Side-chain swaps in a minibinder against a YcxB-like protein

Our target is a YcxB-like domain-containing protein from Veillonellaceae: MEKCRWEDRFPCGNVEAELRNGVAFCRYMRVIFLGGGIYFFWLVLHEPFWGAKAENMALVIFCLWRIYRQQDIMCVIAAEGLIVRRQFATLREFWEEQVRPEKRFIFLPYEHIFYISPHWREIQMGEPVEGGIVIVPVHLQFLHKADKRRIVERIRSSGENEFKNNI

Our starting design is a helical minibinder of 73 residues: SSDSLVALGDELAQRVLNTNPDPEANQRAINALTETVAMAEAAHEAMAAAGDPDAEDLWINITRYEWVIQKKQ

Folding the sequences together gives this model.
């Protein structure tokens, strides 16, 4: 994809940054999928049945696909809020993430973000009108520490502007 | 130490976010989190002066708690 169109898909304002998982984590996962791909390819070579060969070859292709996808965007910092990748919970959501990853993103306006869990796997959202807390499962735990700091600072600065405007 | 302050801060942050019908209980939770943040800021200053690599993690957590306090005031 030659052009990111976050601004067309979400009322987010200007995109300020796109954040990916930390380089060390991505490298580690690529090694794991490379090892898995080699294992399944070994099974292709030693399977006598053509149906089983085809199934194992599909797994090789999946491993190569996962190696390619390790640099996916996990979070986007924008002027009006964050665009985050939702964490899957079901097999259907897992397939959706593999086939249509663009549908896994959700826009979280800064004014509604109340809390990020200490493990960076949940964001607690509030309603503009008092309506309780909604928990959004996210996949931010493997971001580099500097990027986590950047997210927290950006949310804090948006709150400071809101406070100043109310005085 | 700092791990204890973070565990307490996370617990108090959740208590602040879970609105109590008694407004005095809500204010006590905010005050307790504010005190915990003050202790964590002092610990962060000491850790940063000593060059402790964990100072950055503590700063991130302090900022998360200040943000909760700001939202609920």
């Amino acid at each position: 994809m030659e052009k990111c169109r976050w601004e067309d898909r979400f009322p987010c304002g200007n995109v300020e940054a796109e954040l990916r998982n930390g380089v060390a984590f991505c490298r580690y996962m690529r090694v794991i999928f490379l090892g898995g791909g080699i294992y399944f390819f070994w099974l292709v070579l030693h399977e006598p049945f053509w149906g089983a060969k085809a199934e194992n070859m599909a797994l090789v292709i999946f491993c190569l696909w996962r190696i390619y996808r390790q640099q996916d965007i996990m979070c986007v910092i924008a002027a009006e809020g964050l665009i985050v990748r939702r964490q899957f919970a079901t097999l259907r959501e897992f397939w959706e993430e593999q086939v249509r990853p663009e549908k896994r993103f959700i826009f979280l306006p800064y004014e509604h973000i109340f809390y990020i869990s200490p493990h960076w796997r949940e964001i607690q959202m509030g309603e503009p009108v008092e309506g309780g807390i909604v928990i959004v499962p996210v996949h931010l735990q493997f971001l580099h520490k500097a990027d986590k700091r950047r997210i927290v600072e950006r949310i804090r600065s948006s709150g400071e502007n809101e406070f100043k405007n109310n005085i | 130490s700092s791990d204890s302050l973070v565990a307490l801060g996370d617990e108090l942050a959740q208590r602040v976010l879970n609105t109590n019908p008694d407004p005095e209980a809500n204010q006590r939770a905010i005050n307790a989190l504010t005190e915990t943040v003050a202790m964590a800021e002092a610990a962060h200053e000491a850790m940063a002066a000593a060059g402790d690599p964990d100072a950055e993690d503590l700063w991130i957590n302090i900022t998360r708690y200040e943000w909760v306090i700001q939202k609920k005031q």

The site has two parts. A target strand carrying F114 and Y115 meets binder helices 1 and 3. Beside it, a target helix presents hydrophobic V152 and I155 and positively charged K145, R149 and R156 to binder helix 3.

Every structure and every effect on binding here comes from computation, not experiment. We compare each mutant with the template, meaning the best design so far. Swapped residues are always the binder's, and the partners they touch are the target's.

1. We begin with W59->Y in helix 3, where tryptophan rests against target R149 and E153. Per the model, binding moves upward from the start. Tyrosine keeps both partners and adds hydrogen bonds to E153 and R156, which may outweigh the loss of binder E56's salt bridge to target R149. This mutant becomes the template.

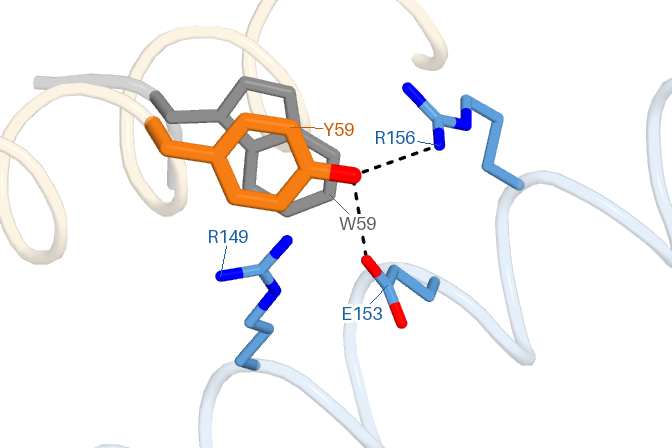
W59->Y with target R149, E153 and R156; the old side chain is gray, the new one orange and the target's residues blue. Dashes in these pictures mark polar contacts in a single prediction; the text counts only contacts that most of the models share.

2. Next come E56->R and K71->E, both in helix 3. E56 grazes target K145, A146 and R149, while K71 lies against F114 and hydrogen-bonds to the E111 backbone. Predicted affinity comes out far behind the template's. The mutant has no reliable placement on the target. Either reversal could bring like charges together, though we cannot separate their effects.

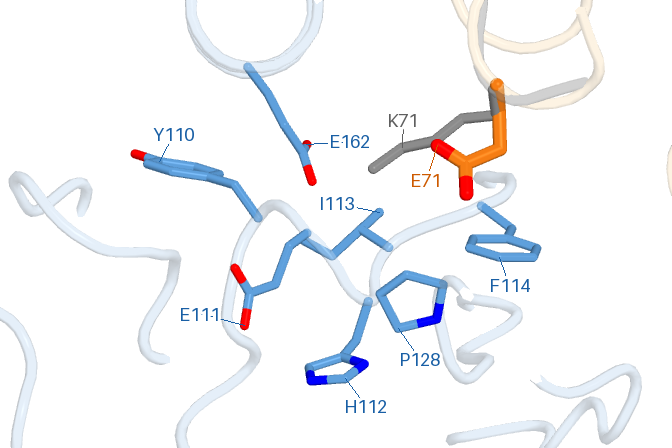
K71->E laid onto the earlier pose, with target residues including E111, F114 and E162.

3. Now we pair A13->T with Y59->F. A13, in helix 1, touches target Y115, and Y59 contacts R149, E153 and R156. The pair is expected to weaken the complex greatly, and no dependable structure emerges. Threonine may crowd target Y115, and phenylalanine lacks the hydrogen-bonding hydroxyl, so either could contribute.

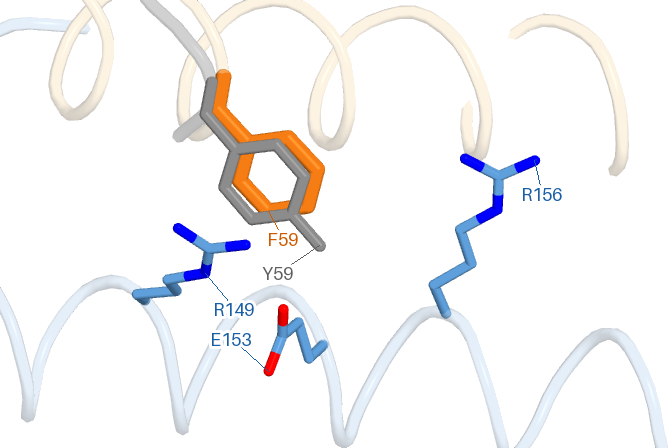
Y59->F with target R149, E153 and R156.

4. Take the neighbors Q70->R and K71->Y. Q70 brushes target R156, G159 and E160, and K71 meets F114 and the E111 backbone. Modelled binding drops far below the template's. The binding geometry is uncertain, so we can only suggest that the new arginine repels target R156, or that tyrosine fits poorly in lysine's place.

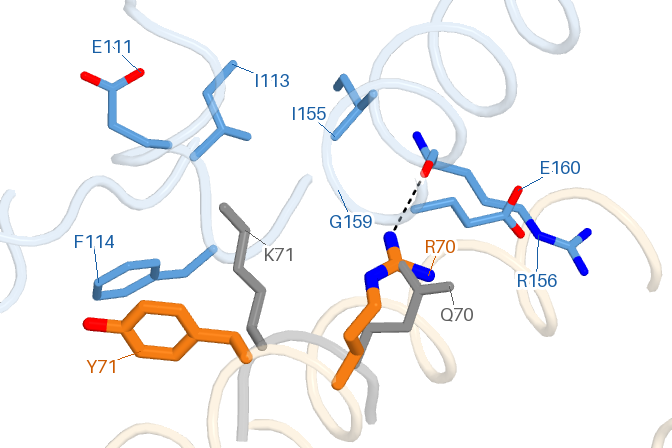
Q70->R and K71->Y with target residues including E111, F114, R156 and G159.

5. This mutant combines E56->H and T63->S. E56 skims target K145, A146 and R149, while T63, midway along helix 3, sits against V152 and R156. Its computed affinity trails the template's by a wide margin, with no trustworthy pose. Serine's missing methyl group may matter beside target V152, but neither swap is tested alone.

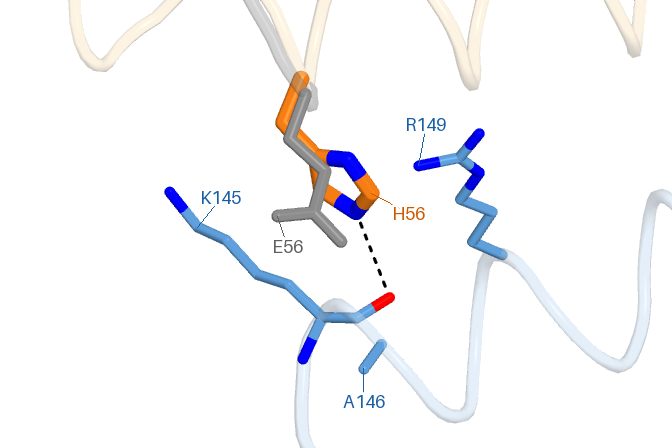
E56->H with target K145, A146 and R149.

6. Consider N20->R, in the loop after helix 1, with K72->F, near the end of helix 3. Neither old residue keeps a steady hold on the target. Together the swaps are expected to strengthen the complex greatly. Both new side chains lie against target F114, and R20 hydrogen-bonds to the E127 backbone. Binder L17 also gains target Q124 and I133, while binder W67 leaves F114. Enclosing that aromatic ring probably helps, and we carry both swaps into the new template.

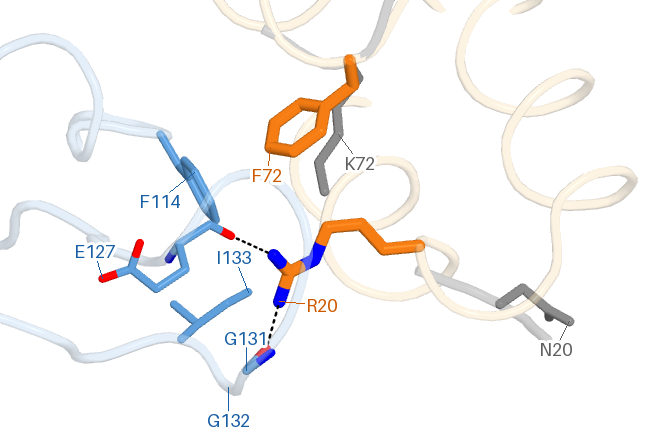
N20->R and K72->F, the old binder laid onto the new pose, with target F114, E127, G131, G132 and I133.

7. We turn to S4->D and R64->Q. S4, in helix 1, has no regular partner. R64, in helix 3, hydrogen-bonds to target Y115 and the I116 backbone and touches P118 and V152. Per the model, binding moves downward. D4 stays unengaged, while Q64 keeps the backbone bond but loses the Y115 bond and the P118 contact. A shorter polar side chain may fill this space less well, although D4 could share the blame.

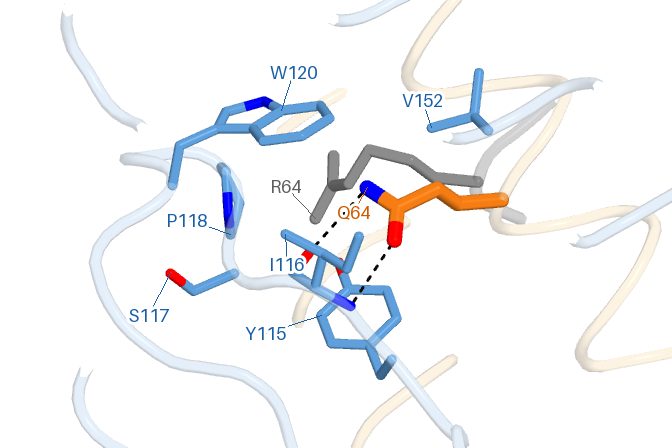
R64->Q with target residues including Y115, I116, P118 and V152.

8. In helix 1, D10->E changes a residue that hydrogen-bonds to target Y115 and leans on P118. Predicted affinity comes out about even, so the template stays. Glutamate makes the same contacts, suggesting that either length of acidic side chain can serve.

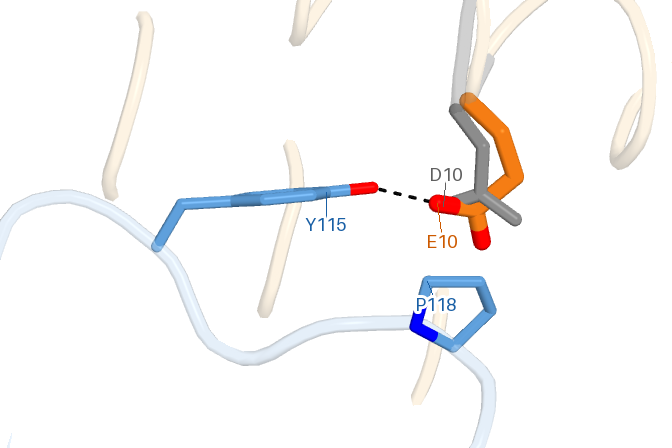
D10->E with target Y115 and P118.

9. R64->M replaces the arginine that reaches target Y115, I116, P118 and V152. The swap is expected to leave the complex about as strong as before, and it is not kept. Methionine gives up the hydrogen bonds but nestles against Y115, I116 and V152, while binder I60 gains target W120 and K148. Flexible hydrophobic packing apparently compensates.

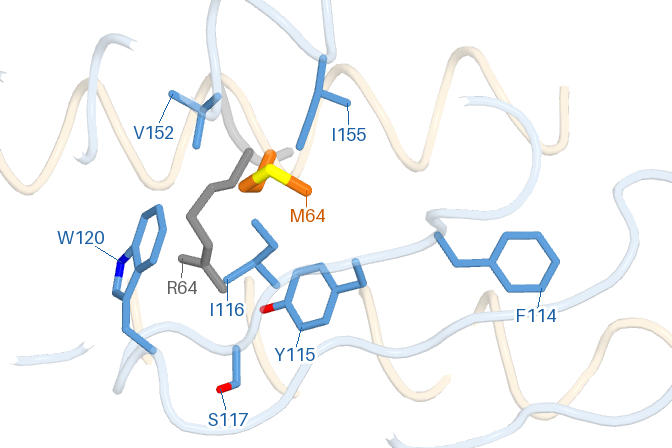
R64->M with target residues including Y115, I116, W120 and V152.

10. With T63->I, we alter the threonine lying against target V152 and R156. Modelled binding moves neither up nor down appreciably, and the template stands. Isoleucine meets the same partners. Both side chains branch close to the backbone, so shape may count for more here than the hydroxyl.

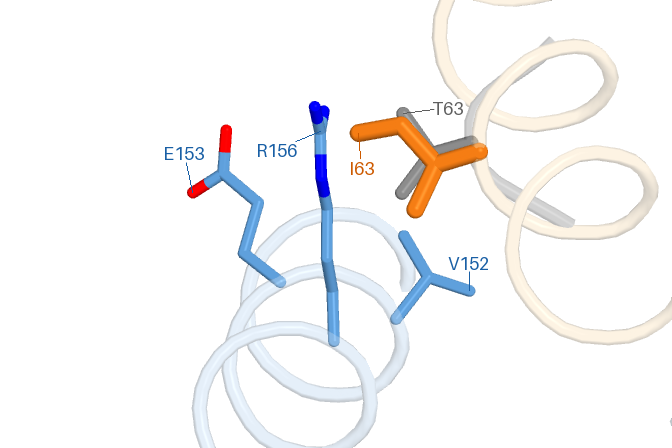
T63->I with target V152, E153 and R156.

11. F72->L exchanges the ring that rests on target F114. Computed affinity comes out behind the template's. Leucine still reaches F114, but binder L17 loses target Q124 and I133. A flat aromatic ring probably matches F114 better and may help seat the surrounding interface.

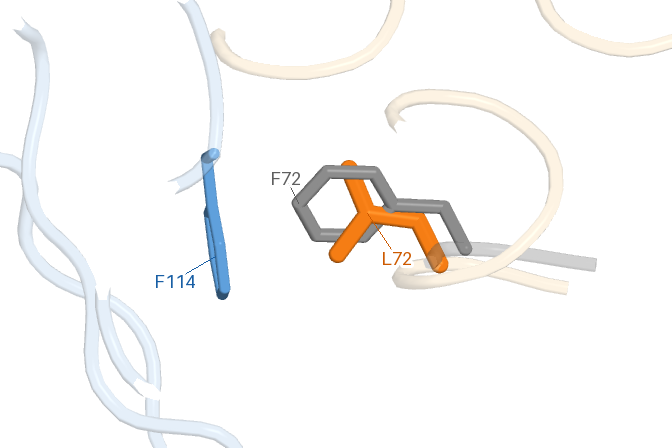
F72->L with target F114.

12. P53->G sits early in helix 3, where proline only grazes target K145. We get an essentially unchanged prediction for the strength of the complex, and the template keeps proline. Glycine makes no lasting contact, which suggests that this position contributes little.

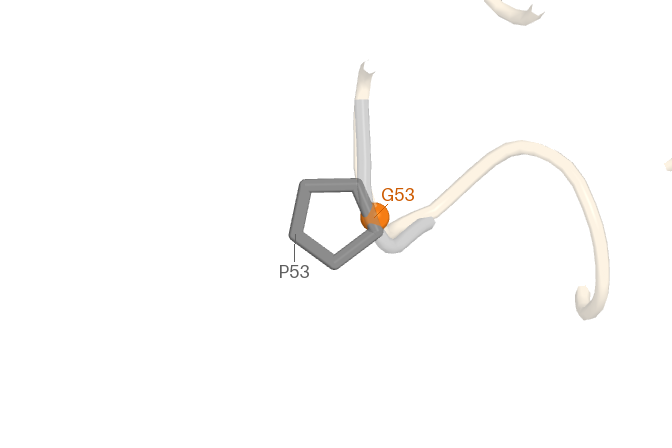
P53->G, with no target residue near enough to be drawn.

13. Now take Y59->Q with W67->L. Y59 engages target R149, E153 and R156. W67, also in helix 3, touches I155 and G159 and hydrogen-bonds to the I113 backbone. Per the model, binding stays about level, and neither swap is kept. Q59 disengages, while L67 meets I155 and R156. Binder Q70 and K71 gain hydrogen bonds to the backbones of target R156 and Y110, respectively, perhaps offsetting the losses.

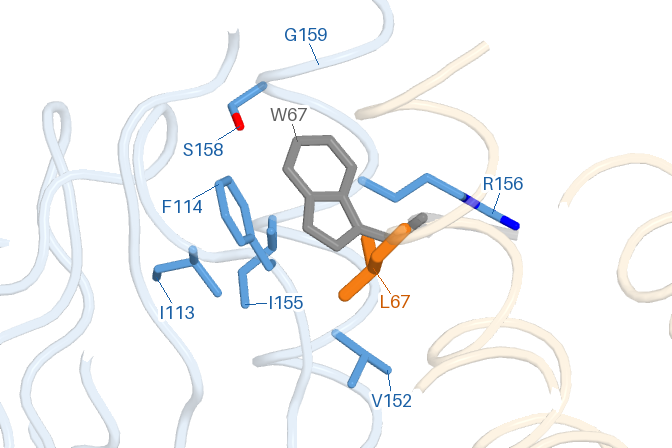
W67->L with target residues including I113, I155, R156 and G159.

14. I60->F changes the helix 3 isoleucine lying against target R149 and V152. Predicted affinity comes out far behind the template's. No convincing bound arrangement is found, so contacts cannot explain the result. Plausibly, the ring is too bulky for the gap between the helices.

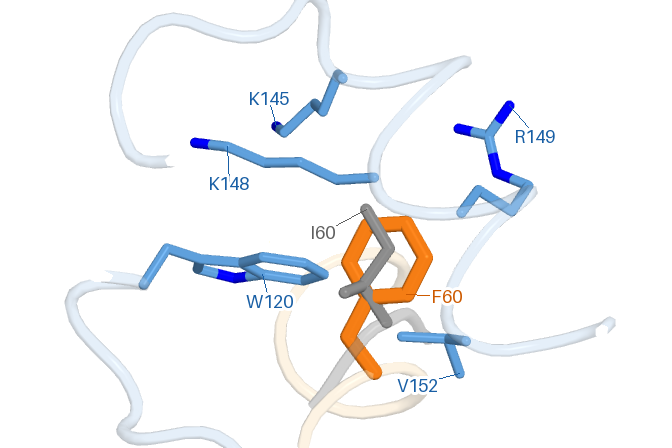
I60->F with target W120, K145, K148, R149 and V152.

15. Here we combine L17->H and R64->L. L17, in helix 1, touches target F114, Q124 and I133, and R64 meets Y115, I116, P118 and V152. The pair is expected to weaken the complex severely. H17 loses Q124, and L64 touches I116 and V152 without hydrogen bonds. Binder Q14 also loses its bond to target Q124, and binder R20 leaves target F114. Histidine may be too polar for its patch, or leucine too short to reach Y115, or both.

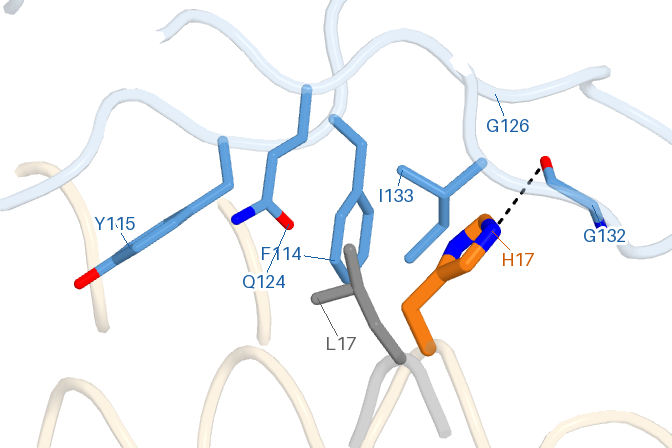
L17->H with target residues including F114, Y115, Q124 and I133.

16. R64->F again replaces the arginine bonded to target Y115 and the I116 backbone. Modelled binding moves sharply downward, and the binder's placement is unresolved. Since methionine is tolerated, the rigid ring's shape is a likelier cause than the lost charge.

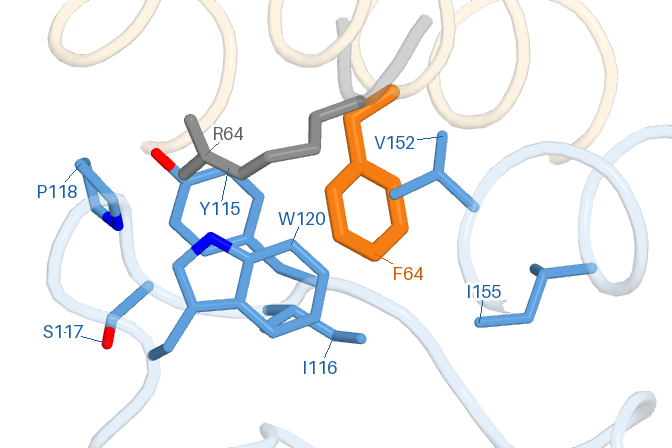
R64->F with target residues including Y115, I116, P118 and V152.

17. Y59->D comes with T63->I. Y59 contacts target R149, E153 and R156, and T63 touches V152 and R156. Computed affinity falls behind the template's. I63 keeps its partners, while D59 forms a salt bridge with R149 but loses E153 and R156. Because T63->I alone is about neutral, aspartate is the likelier cause, perhaps through repulsion from target E153.

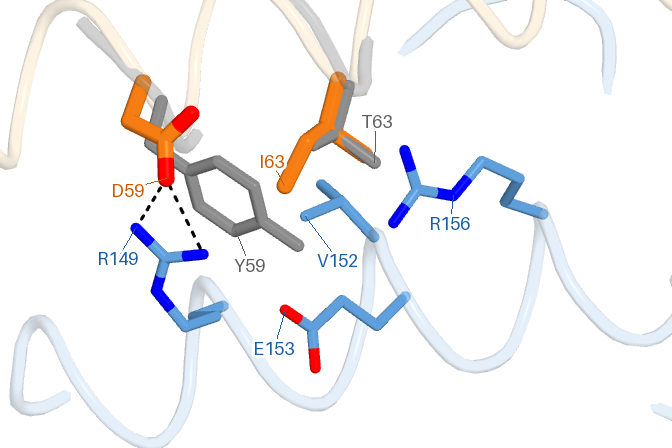
Y59->D and T63->I with target R149, V152, E153 and R156.

18. F72->D changes the phenylalanine beside target F114. The swap is expected to weaken the complex greatly. Aspartate finds no stable partner, and binder L17 loses target Q124 and I133. A small charged group presumably cannot cover an aromatic face, and new backbone hydrogen bonds from binder R20 and K71 seem not to compensate.

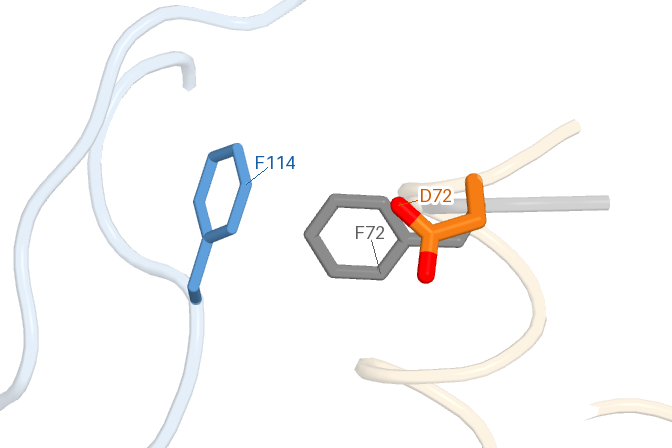
F72->D with target F114.

19. T63->I is paired with K71->R. T63 meets target V152 and R156, and K71 meets F114 and the E111 backbone. Per the model, binding moves downward. Both positions keep their partners, and R71 adds a salt bridge to E162, but binder L17 loses target Q124 and binder Y59 no longer rests against target E153. With T63->I about neutral alone, suspicion falls on arginine, though the contacts offer no clear explanation.

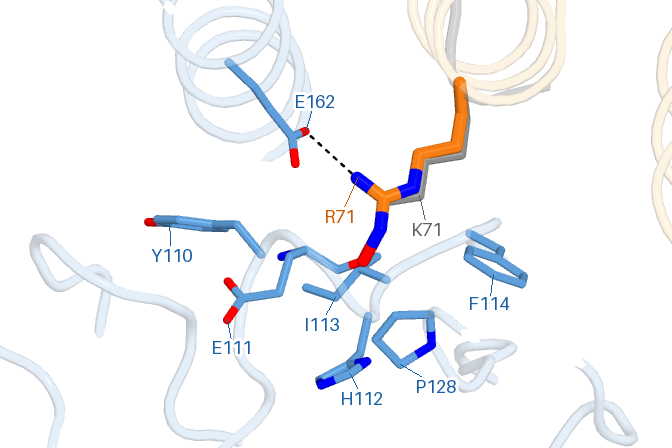
K71->R with target residues including E111, F114 and E162.

The best design overall is mutant 6, which carries W59->Y, N20->R and K72->F and is predicted to bind far better than the start, with a confidently modelled interface: SSDSLVALGDELAQRVLNTRPDPEANQRAINALTETVAMAEAAHEAMAAAGDPDAEDLYINITRYEWVIQKFQ

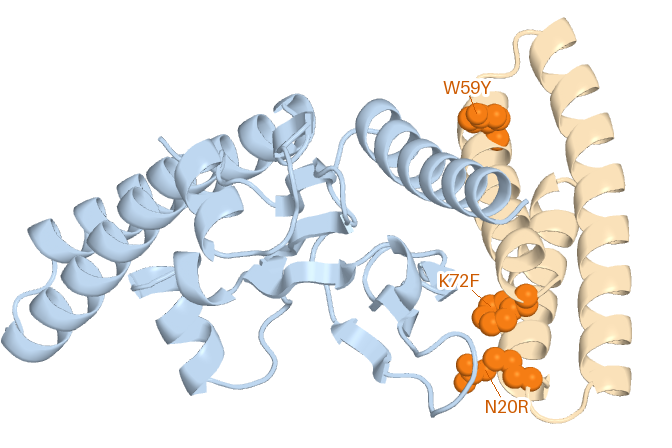
The whole final complex, target pale blue and binder pale orange, with side chains that differ from the start as orange spheres.

So what does this target want? The predictions favor surrounding target F114 with binder L17, R20, K71 and F72. Position 72 gives the clearest lesson: phenylalanine ranks above leucine and far above aspartate. At 71, lysine is the safest choice, although its replacements all come with other swaps. Around target Y115, the predictions accept either acid at binder position 10 and favor a long, flexible arginine or methionine at 64.

Along the target helix, they favor binder isoleucine at 60 and threonine or isoleucine at 63, while binder E56, D57 and E66 pair with target R149, K145 and R156. Tyrosine ranks above tryptophan at binder position 59, though the rings at 59 and 67 can be replaced together at little predicted cost.

The predictions argue against phenylalanine at binder positions 60 and 64, aspartate at 72 and probably 59, and reversing the charges at 56 and 71 together. An added salt bridge does not guarantee better predicted binding, so always check what happens to the packing around it.